# Varying a nanobody against an SprT-like domain

The target was an SprT-like domain-containing protein from a Candidatus Aminicenantes bacterium: MNQKQLERKVRYWQKKLKLDHWDISCALVGDKAIEGWGFSSVQTDYLNSHMKIKDPRFYEIPEHEKEEEFERAVIHELLHCHTAALRPRKAKGIVSDEEKCVVLLERAFYDLHKEIYE

The starting binder was a 119-residue nanobody: QVQLQESGGGLVQAGGSLRLSCAASGITFPFNLFAWYRQTPGKQRERIAIIFFGGVTMYVDSVKGRFTISRDDAKNTMYLQMNSLIPEDTAVYYCNLREFSSSGVEDFWGRGTQVTVSS

Predicted structure:
């Protein structure tokens, strides 16, 4: 996996998730750069996000699962653009609950997309 | 408690159009999807179109290009615009809402509306 391959995947899913009007930047990062497999900093007022995706070589899972989990991580981080933009305006300090919703949304979106188109 | 009510079904000639509506009340979570399913006698219910919050859509091949799913969140209503109808589209059409929350995933269903396409 290299930076150009990551950018191609992010542009693909950005389009599928109807985020074309967002300015999305991304970086492929090493094992110690982030704790999970992905991170995003979302600025809803400016319609931009910077994503960091851990190189799948560092995922502690079987090799044959790494490509799928990489794609799910990309989708997961892009979905934060939608959940942040649609968050109730008075909701504060409930990051854990939003993350659980994004996990469930990411699973549903990826599985449905695969079922319908692959 | 979520309640879904379909409307807009009926009899139409092949090549015609119908617009189905699904009015929802009691939606609790903004992170959700609506889907249209259809079922013909003797067959399993088939999901044909999906719309997520934020407007992302998916369609099965048999309806792609002919059907358009949409939602109006201000009215809590989902629509299915059905164009270029063929007899194979004859079915009971069901509205589905799936809500996503920190406590899990929950599905709600309408009672269905009959669409009949005559040749």
């Amino acid at each position: 996996m290299n930076q150009k391959q990551l950018e191609r995947k992010v542009r693909y899913w950005q389009k599928k998730l109807k985020l074309d009007h967002w300015d999305i930047s991304c970086a492929l990062v090493g094992d110690k750069a982030i704790e999970g497999w992905g991170f995003s900093s979302v600025q809803t007022d400016y319609l931009n996000s910077h994503m960091k995706i851990k190189d799948p070589r560092f995922y502690e899972i079987p090799e044959h699962e790494k490509e799928e989990e990489f794609e799910r991580a990309v989708i997961h981080e892009l979905l934060h653009c939608h959940t942040a933009a649609l968050r109730p305006r008075k909701a504060k300090g409930i990051v854990s609950d939003e993350e659980k919703c994004v996990v469930l949304l990411e699973r549903a979106f990826y599985d449905l997309h695969k079922e319908i188109y692959e | 408690q979520v309640q879904l009510q379909e409307s807009g079904g009926g009899l139409v000639q092949a090549g015609g159009s119908l617009r189905l509506s699904c009015a929802a009340s009691g939606i609790t979570f903004p992170f959700n999807l609506f889907a249209w399913y259809r079922q013909t006698p003797g067959k399993q219910r088939e999901r044909i179109a999906i719309i997520f919050f934020g407007g992302v859509t998916m369609y099965v091949d048999s309806v792609k290009g002919r059907f358009t799913i949409s939602r109006d969140d201000a009215k809590n209503t989902m629509y299915l615009q059905m164009n270029s109808l063929i007899p194979e589209d004859t079915a009971v059409y069901y509205c589905n809402l799936r809500e996503f929350s920190s406590s899990g995933v929950e599905d709600f269903w309408g009672r269905g509306t009959q669409v009949t396409v005559s040749s």

The site was a largely hydrophobic, helical surface, including target L86, L104, L105, F109 and L112, bordered by a loop around D97. All three binder CDRs reached it, and framework R47 formed a salt bridge with target E115. Numbering is sequential along each chain and follows no antibody scheme. Every structure and binding effect here was computed, not measured.

## 1. F53S

Binder F53, in CDR2, lay against target H82, T83, L86 and L105. With serine there, predicted affinity fell below that of the starting design. No reliable pose emerged, but a small polar side chain would presumably leave the two leucines uncovered.

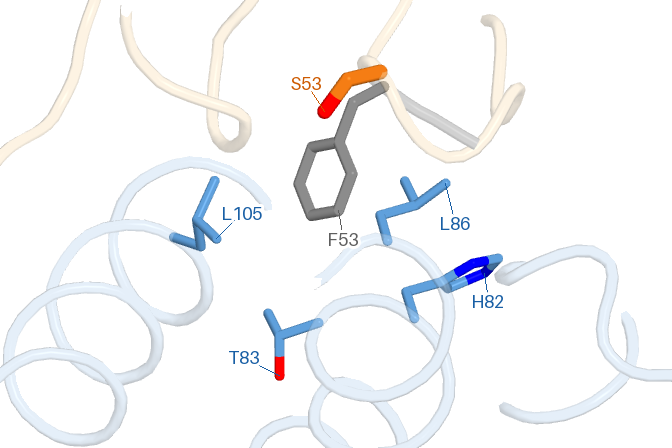
F53S laid onto the earlier design's pose near target H82, T83, L86 and L105, with the old side chain gray, the new one orange and target residues blue. Here and below, any dashes link polar atoms that lie close in one sampled model; the discussion ignores those that don't recur across predictions.

## 2. F53Y

Tyrosine added a hydroxyl to the same ring facing target H82, T83, L86 and L105. This variant was predicted to bind far worse than the start. Its placement was uncertain; the hydroxyl may have been crowded, or buried without a partner.

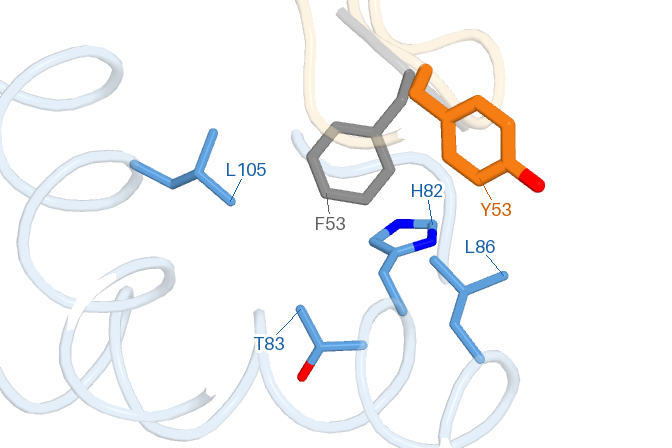
F53Y with target H82, T83, L86 and L105.

## 3. F100Y

In CDR3, binder F100 rested on target L104, L105 and A108. On changing it to tyrosine, computed binding dropped sharply. There was no dependable pose to inspect, though those three side chains offer a hydroxyl nothing to hydrogen-bond with.

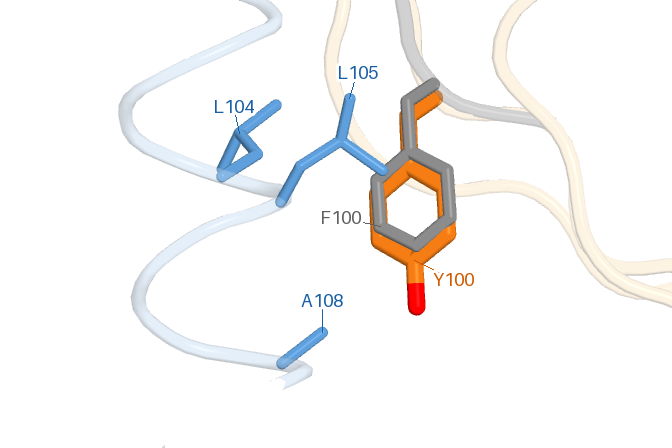
F100Y with target L104, L105 and A108.

## 4. S102K

Binder S102, also in CDR3, touched target D97 and K100. According to the model, lysine here enhanced binding. It no longer met target K100 but kept D97 and formed a salt bridge with it, a charge pairing that probably explained the gain. This variant became the running best.

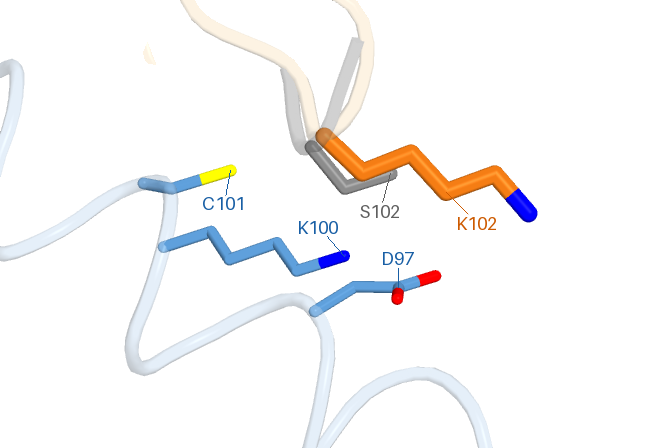
S102K with target D97, K100 and C101.

## 5. F53M

Methionine next replaced the binder ring that contacted target H82, T83, L86 and L105. The change increased predicted affinity over the running best and was kept. M53 touched only L86 and L105, so the benefit probably lay in fit: a flexible, nonpolar chain could settle against the leucines while avoiding the polarity of serine and tyrosine.

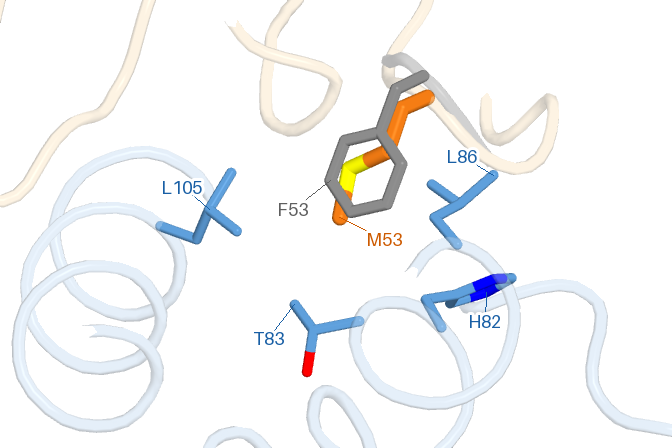
F53M with target H82, T83, L86 and L105.

## 6. P30H

Binder P30, in CDR1, only grazed target L86. P30H was a large predicted loss for binding and gave no trustworthy pose. So faint a contact does not explain that; the proline may have been holding the loop in shape.

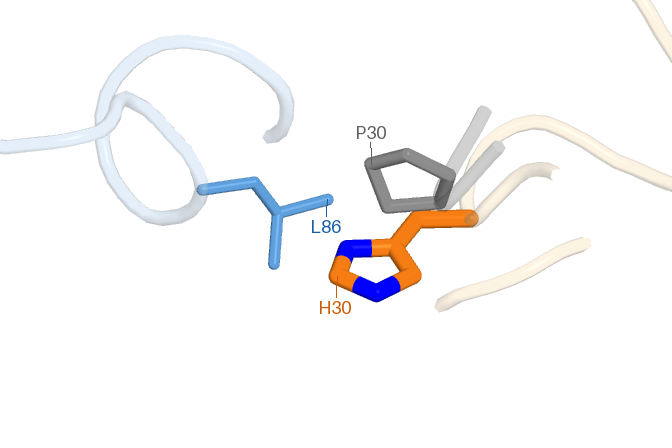
P30H with target L86.

## 7. F52L

Binder F52, in CDR2, leaned on target F109. With leucine in its place, predicted affinity fell far below the running best. The complex could not be modelled with confidence. Leucine is hydrophobic too, which suggested that the ring's reach or flat face mattered.

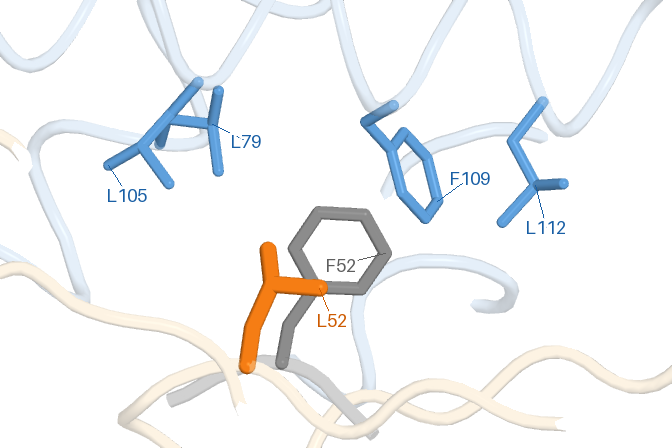
F52L with target L79, L105, F109 and L112.

## 8. Y59F

Binder Y59, in CDR2, hydrogen-bonded to target Y117 through its backbone. The Y59F variant was expected to bind about as well as the running best. The bond persisted, as one would anticipate when only a side-chain hydroxyl is removed. Y59 was retained.

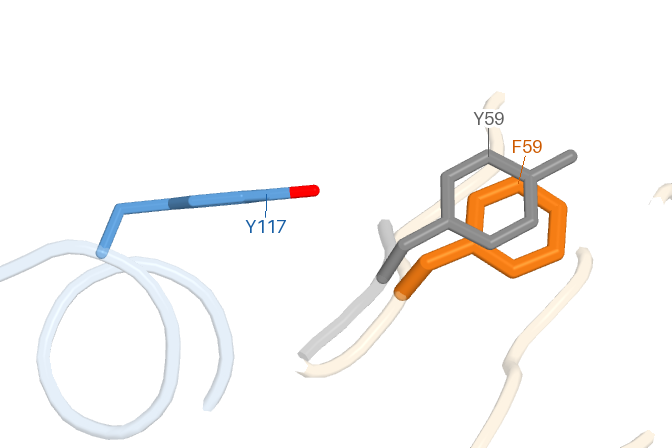
Y59F with target Y117.

## 9. F100L

Leucine was tried in place of the binder ring covering target L104, L105 and A108. Modelled binding went down steeply, and no convincing pose remained. Taken with F100Y, this suggested a patch that needed a broad side chain with no polar tip.

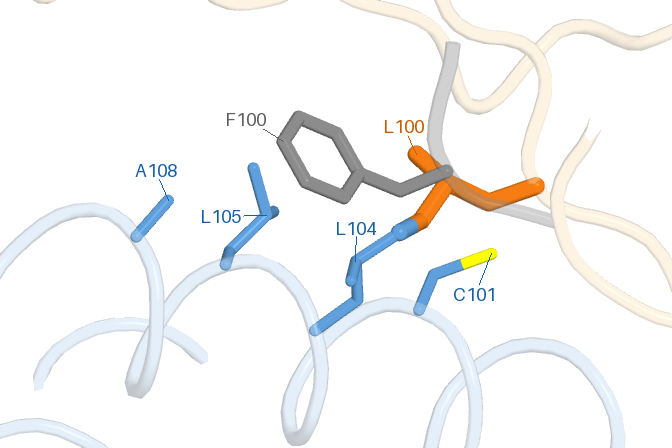
F100L with target C101, L104, L105 and A108.

## 10. V56I

In the running best, binder V56 of CDR2 sat against target L17 and K18. By the model's account, isoleucine had essentially no effect on binding. It kept both contacts and reached F109, but the extra methyl group apparently added little. V56 stayed.

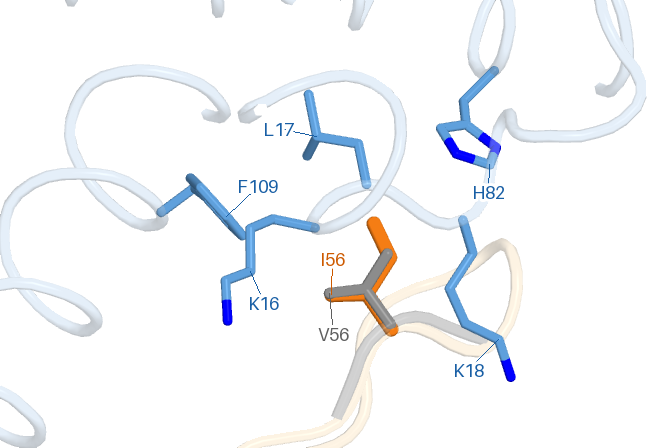
V56I with target K16, L17, K18, H82 and F109.

## 11. F52M

Binder F52, the ring against target F109, was changed to methionine. This greatly decreased the nanobody's predicted affinity. M52 touched target L79 instead of F109, while binder P30 settled onto L86. Those contacts apparently could not replace the aromatic pairing, although methionine had suited the neighbouring position.

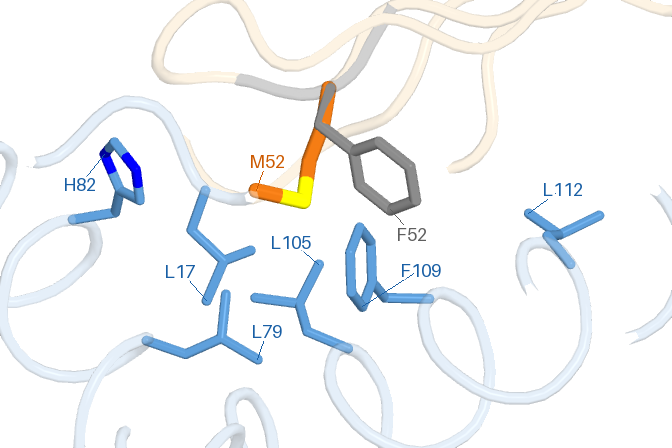
F52M with target L17, L79, H82, L105, F109 and L112.

## 12. Y59N, S101I and V105F

Binder Y59 made its backbone bond to target Y117, while in CDR3, S101 brushed target C101 and L104 and V105 lay on L104. Together, the three changes were a heavy computed loss for binding. No credible pose resulted. Two larger side chains might have crowded L104, but no single change could be blamed.

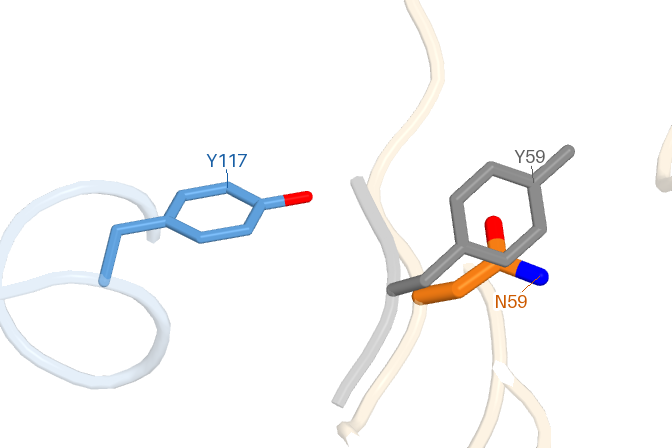
Y59N with target Y117.

## 13. F52W

Tryptophan enlarged the binder ring facing target F109. Predicted affinity rose, making this the running best. W52 spanned target L105, A108, F109 and L112, and binder P30 gained a contact with P88. The broad indole probably filled space that phenylalanine only partly occupied, consistent with the losses for leucine and methionine.

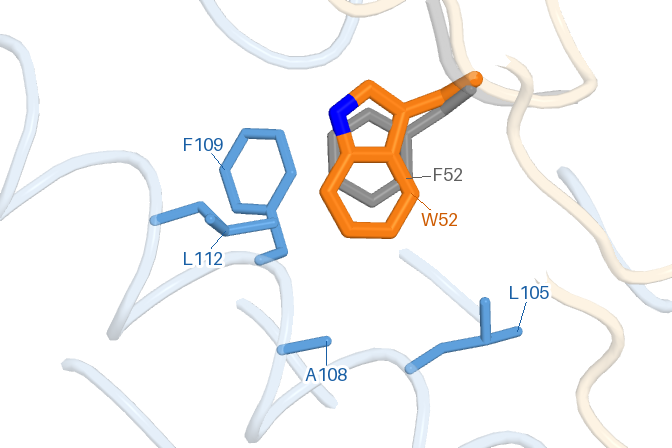
F52W with target L105, A108, F109 and L112.

## 14. F29V, F31Y and K102S

In CDR1, binder F29 had no stable target contact and F31 touched target T83, L86, E98 and C101. Binder K102 held the salt bridge to D97. The variant with all three changes was predicted to bind better, and became the running best.

V29 lightly touched target I94 and V95. Y31 hydrogen-bonded to the backbone of T83 and packed against T83, L86, V95, C101 and L105. The restored S102 hydrogen-bonded to the target backbone at I94, S96 and D97, including a backbone-to-backbone bond with I94, and its own backbone bonded to K100.

This network may have outweighed the lost salt bridge. Lysine had beaten serine earlier, so the preference at 102 probably depended on its surroundings, and the three contributions could not be separated.

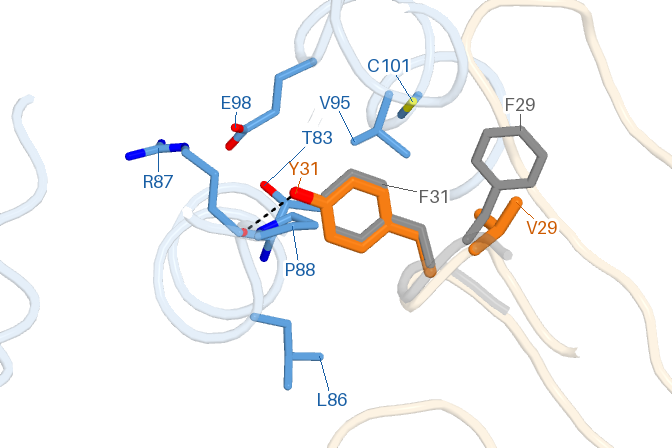
F31Y and F29V with target T83, L86, R87, P88, V95, E98 and C101.

## 15. W52V

Binder W52 covered target L105, A108, F109 and L112. On changing it to valine, expected binding fell a long way, with no well-defined pose. Valine was presumably too short to span the patch, fitting the pattern of the other nonaromatic replacements here.

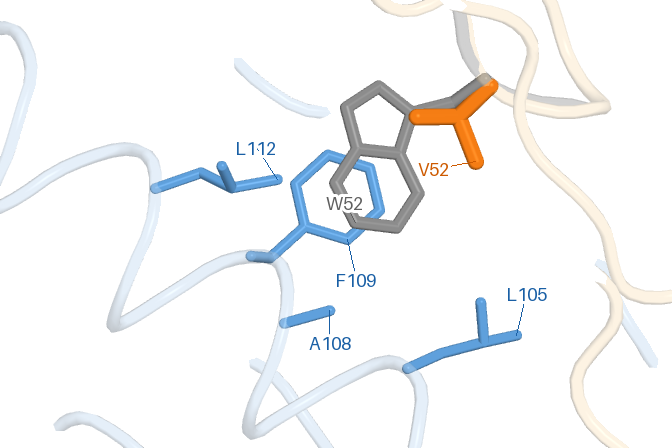
W52V with target L105, A108, F109 and L112.

## 16. G104I

Binder G104, in CDR3, made only glancing contact with target L104. The model indicated that isoleucine would greatly diminish binding. The pose was unresolved and the old contact explains little; a branched side chain may have clashed or prevented a backbone turn that glycine allowed.

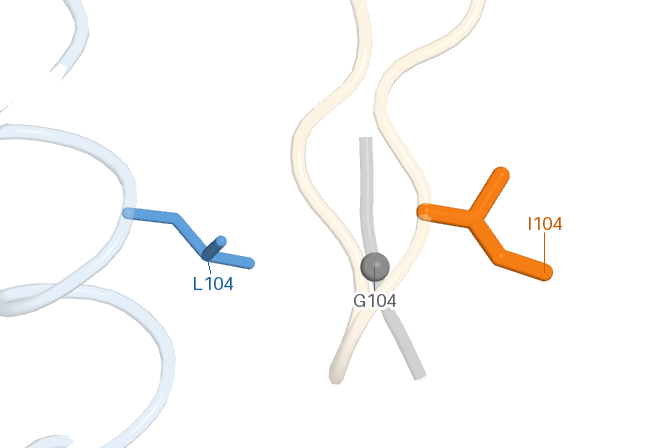
G104I with target L104.

## 17. Y31S, M58L and S102F

Binder Y31 bonded to the backbone of target T83 amid nonpolar contacts, and M58, in CDR2, lay across target F109, L112, H113, I116 and Y117. Binder S102 hydrogen-bonded along the target's I94–K100 stretch. Changing all three sharply decreased predicted affinity and left no reliable pose. Lost packing and lost hydrogen bonds were both plausible causes, but neither was tested alone.

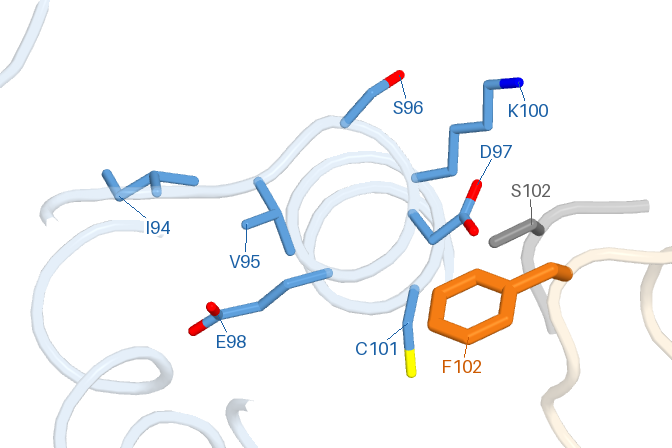
S102F with target I94, V95, S96, D97, E98, K100 and C101.

## The best design and what the target wants

The best design was variant 14, carrying F29V, F31Y, F52W and F53M, with position 102 back to serine. Its interface was modelled confidently, and it was predicted to bind far better than the start.

Its sequence was: QVQLQESGGGLVQAGGSLRLSCAASGITVPYNLFAWYRQTPGKQRERIAIIWMGGVTMYVDSVKGRFTISRDDAKNTMYLQMNSLIPEDTAVYYCNLREFSSSGVEDFWGRGTQVTVSS

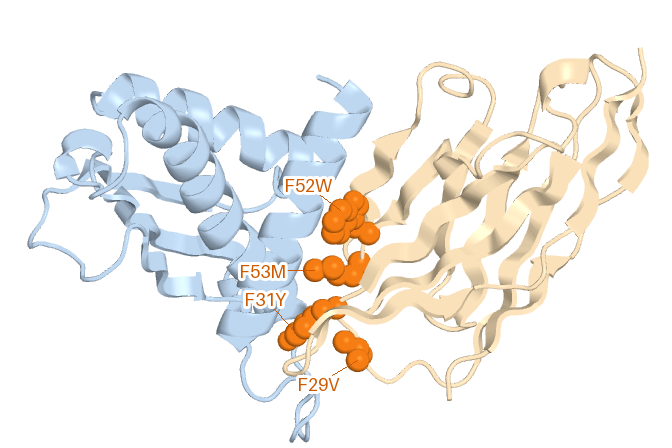
The final complex, with the target pale blue, the binder pale orange and side chains that differ from the start as orange spheres.

The predictions favored closely fitted nonpolar side chains over the target's helices. Binder position 52 did best with tryptophan across target L105, A108, F109 and L112, position 53 with methionine against L86 and L105, and position 100 with phenylalanine on L104, L105 and A108. Binder M58 and the R47 salt bridge to target E115 persisted, though neither was tested alone. Positions 56 and 59 tolerated conservative changes.

Polar groups were favored where they had partners. Binder Y31 reached the backbone of target T83, and position 102 engaged the loop around target D97, either as lysine through a salt bridge or, alongside V29 and Y31, as serine through hydrogen bonds.

The predictions argued against aliphatic residues at binder position 52, serine or tyrosine at 53, and leucine or tyrosine at 100. They also favored keeping binder P30 and G104, whose replacements were costly despite how little either had touched the target.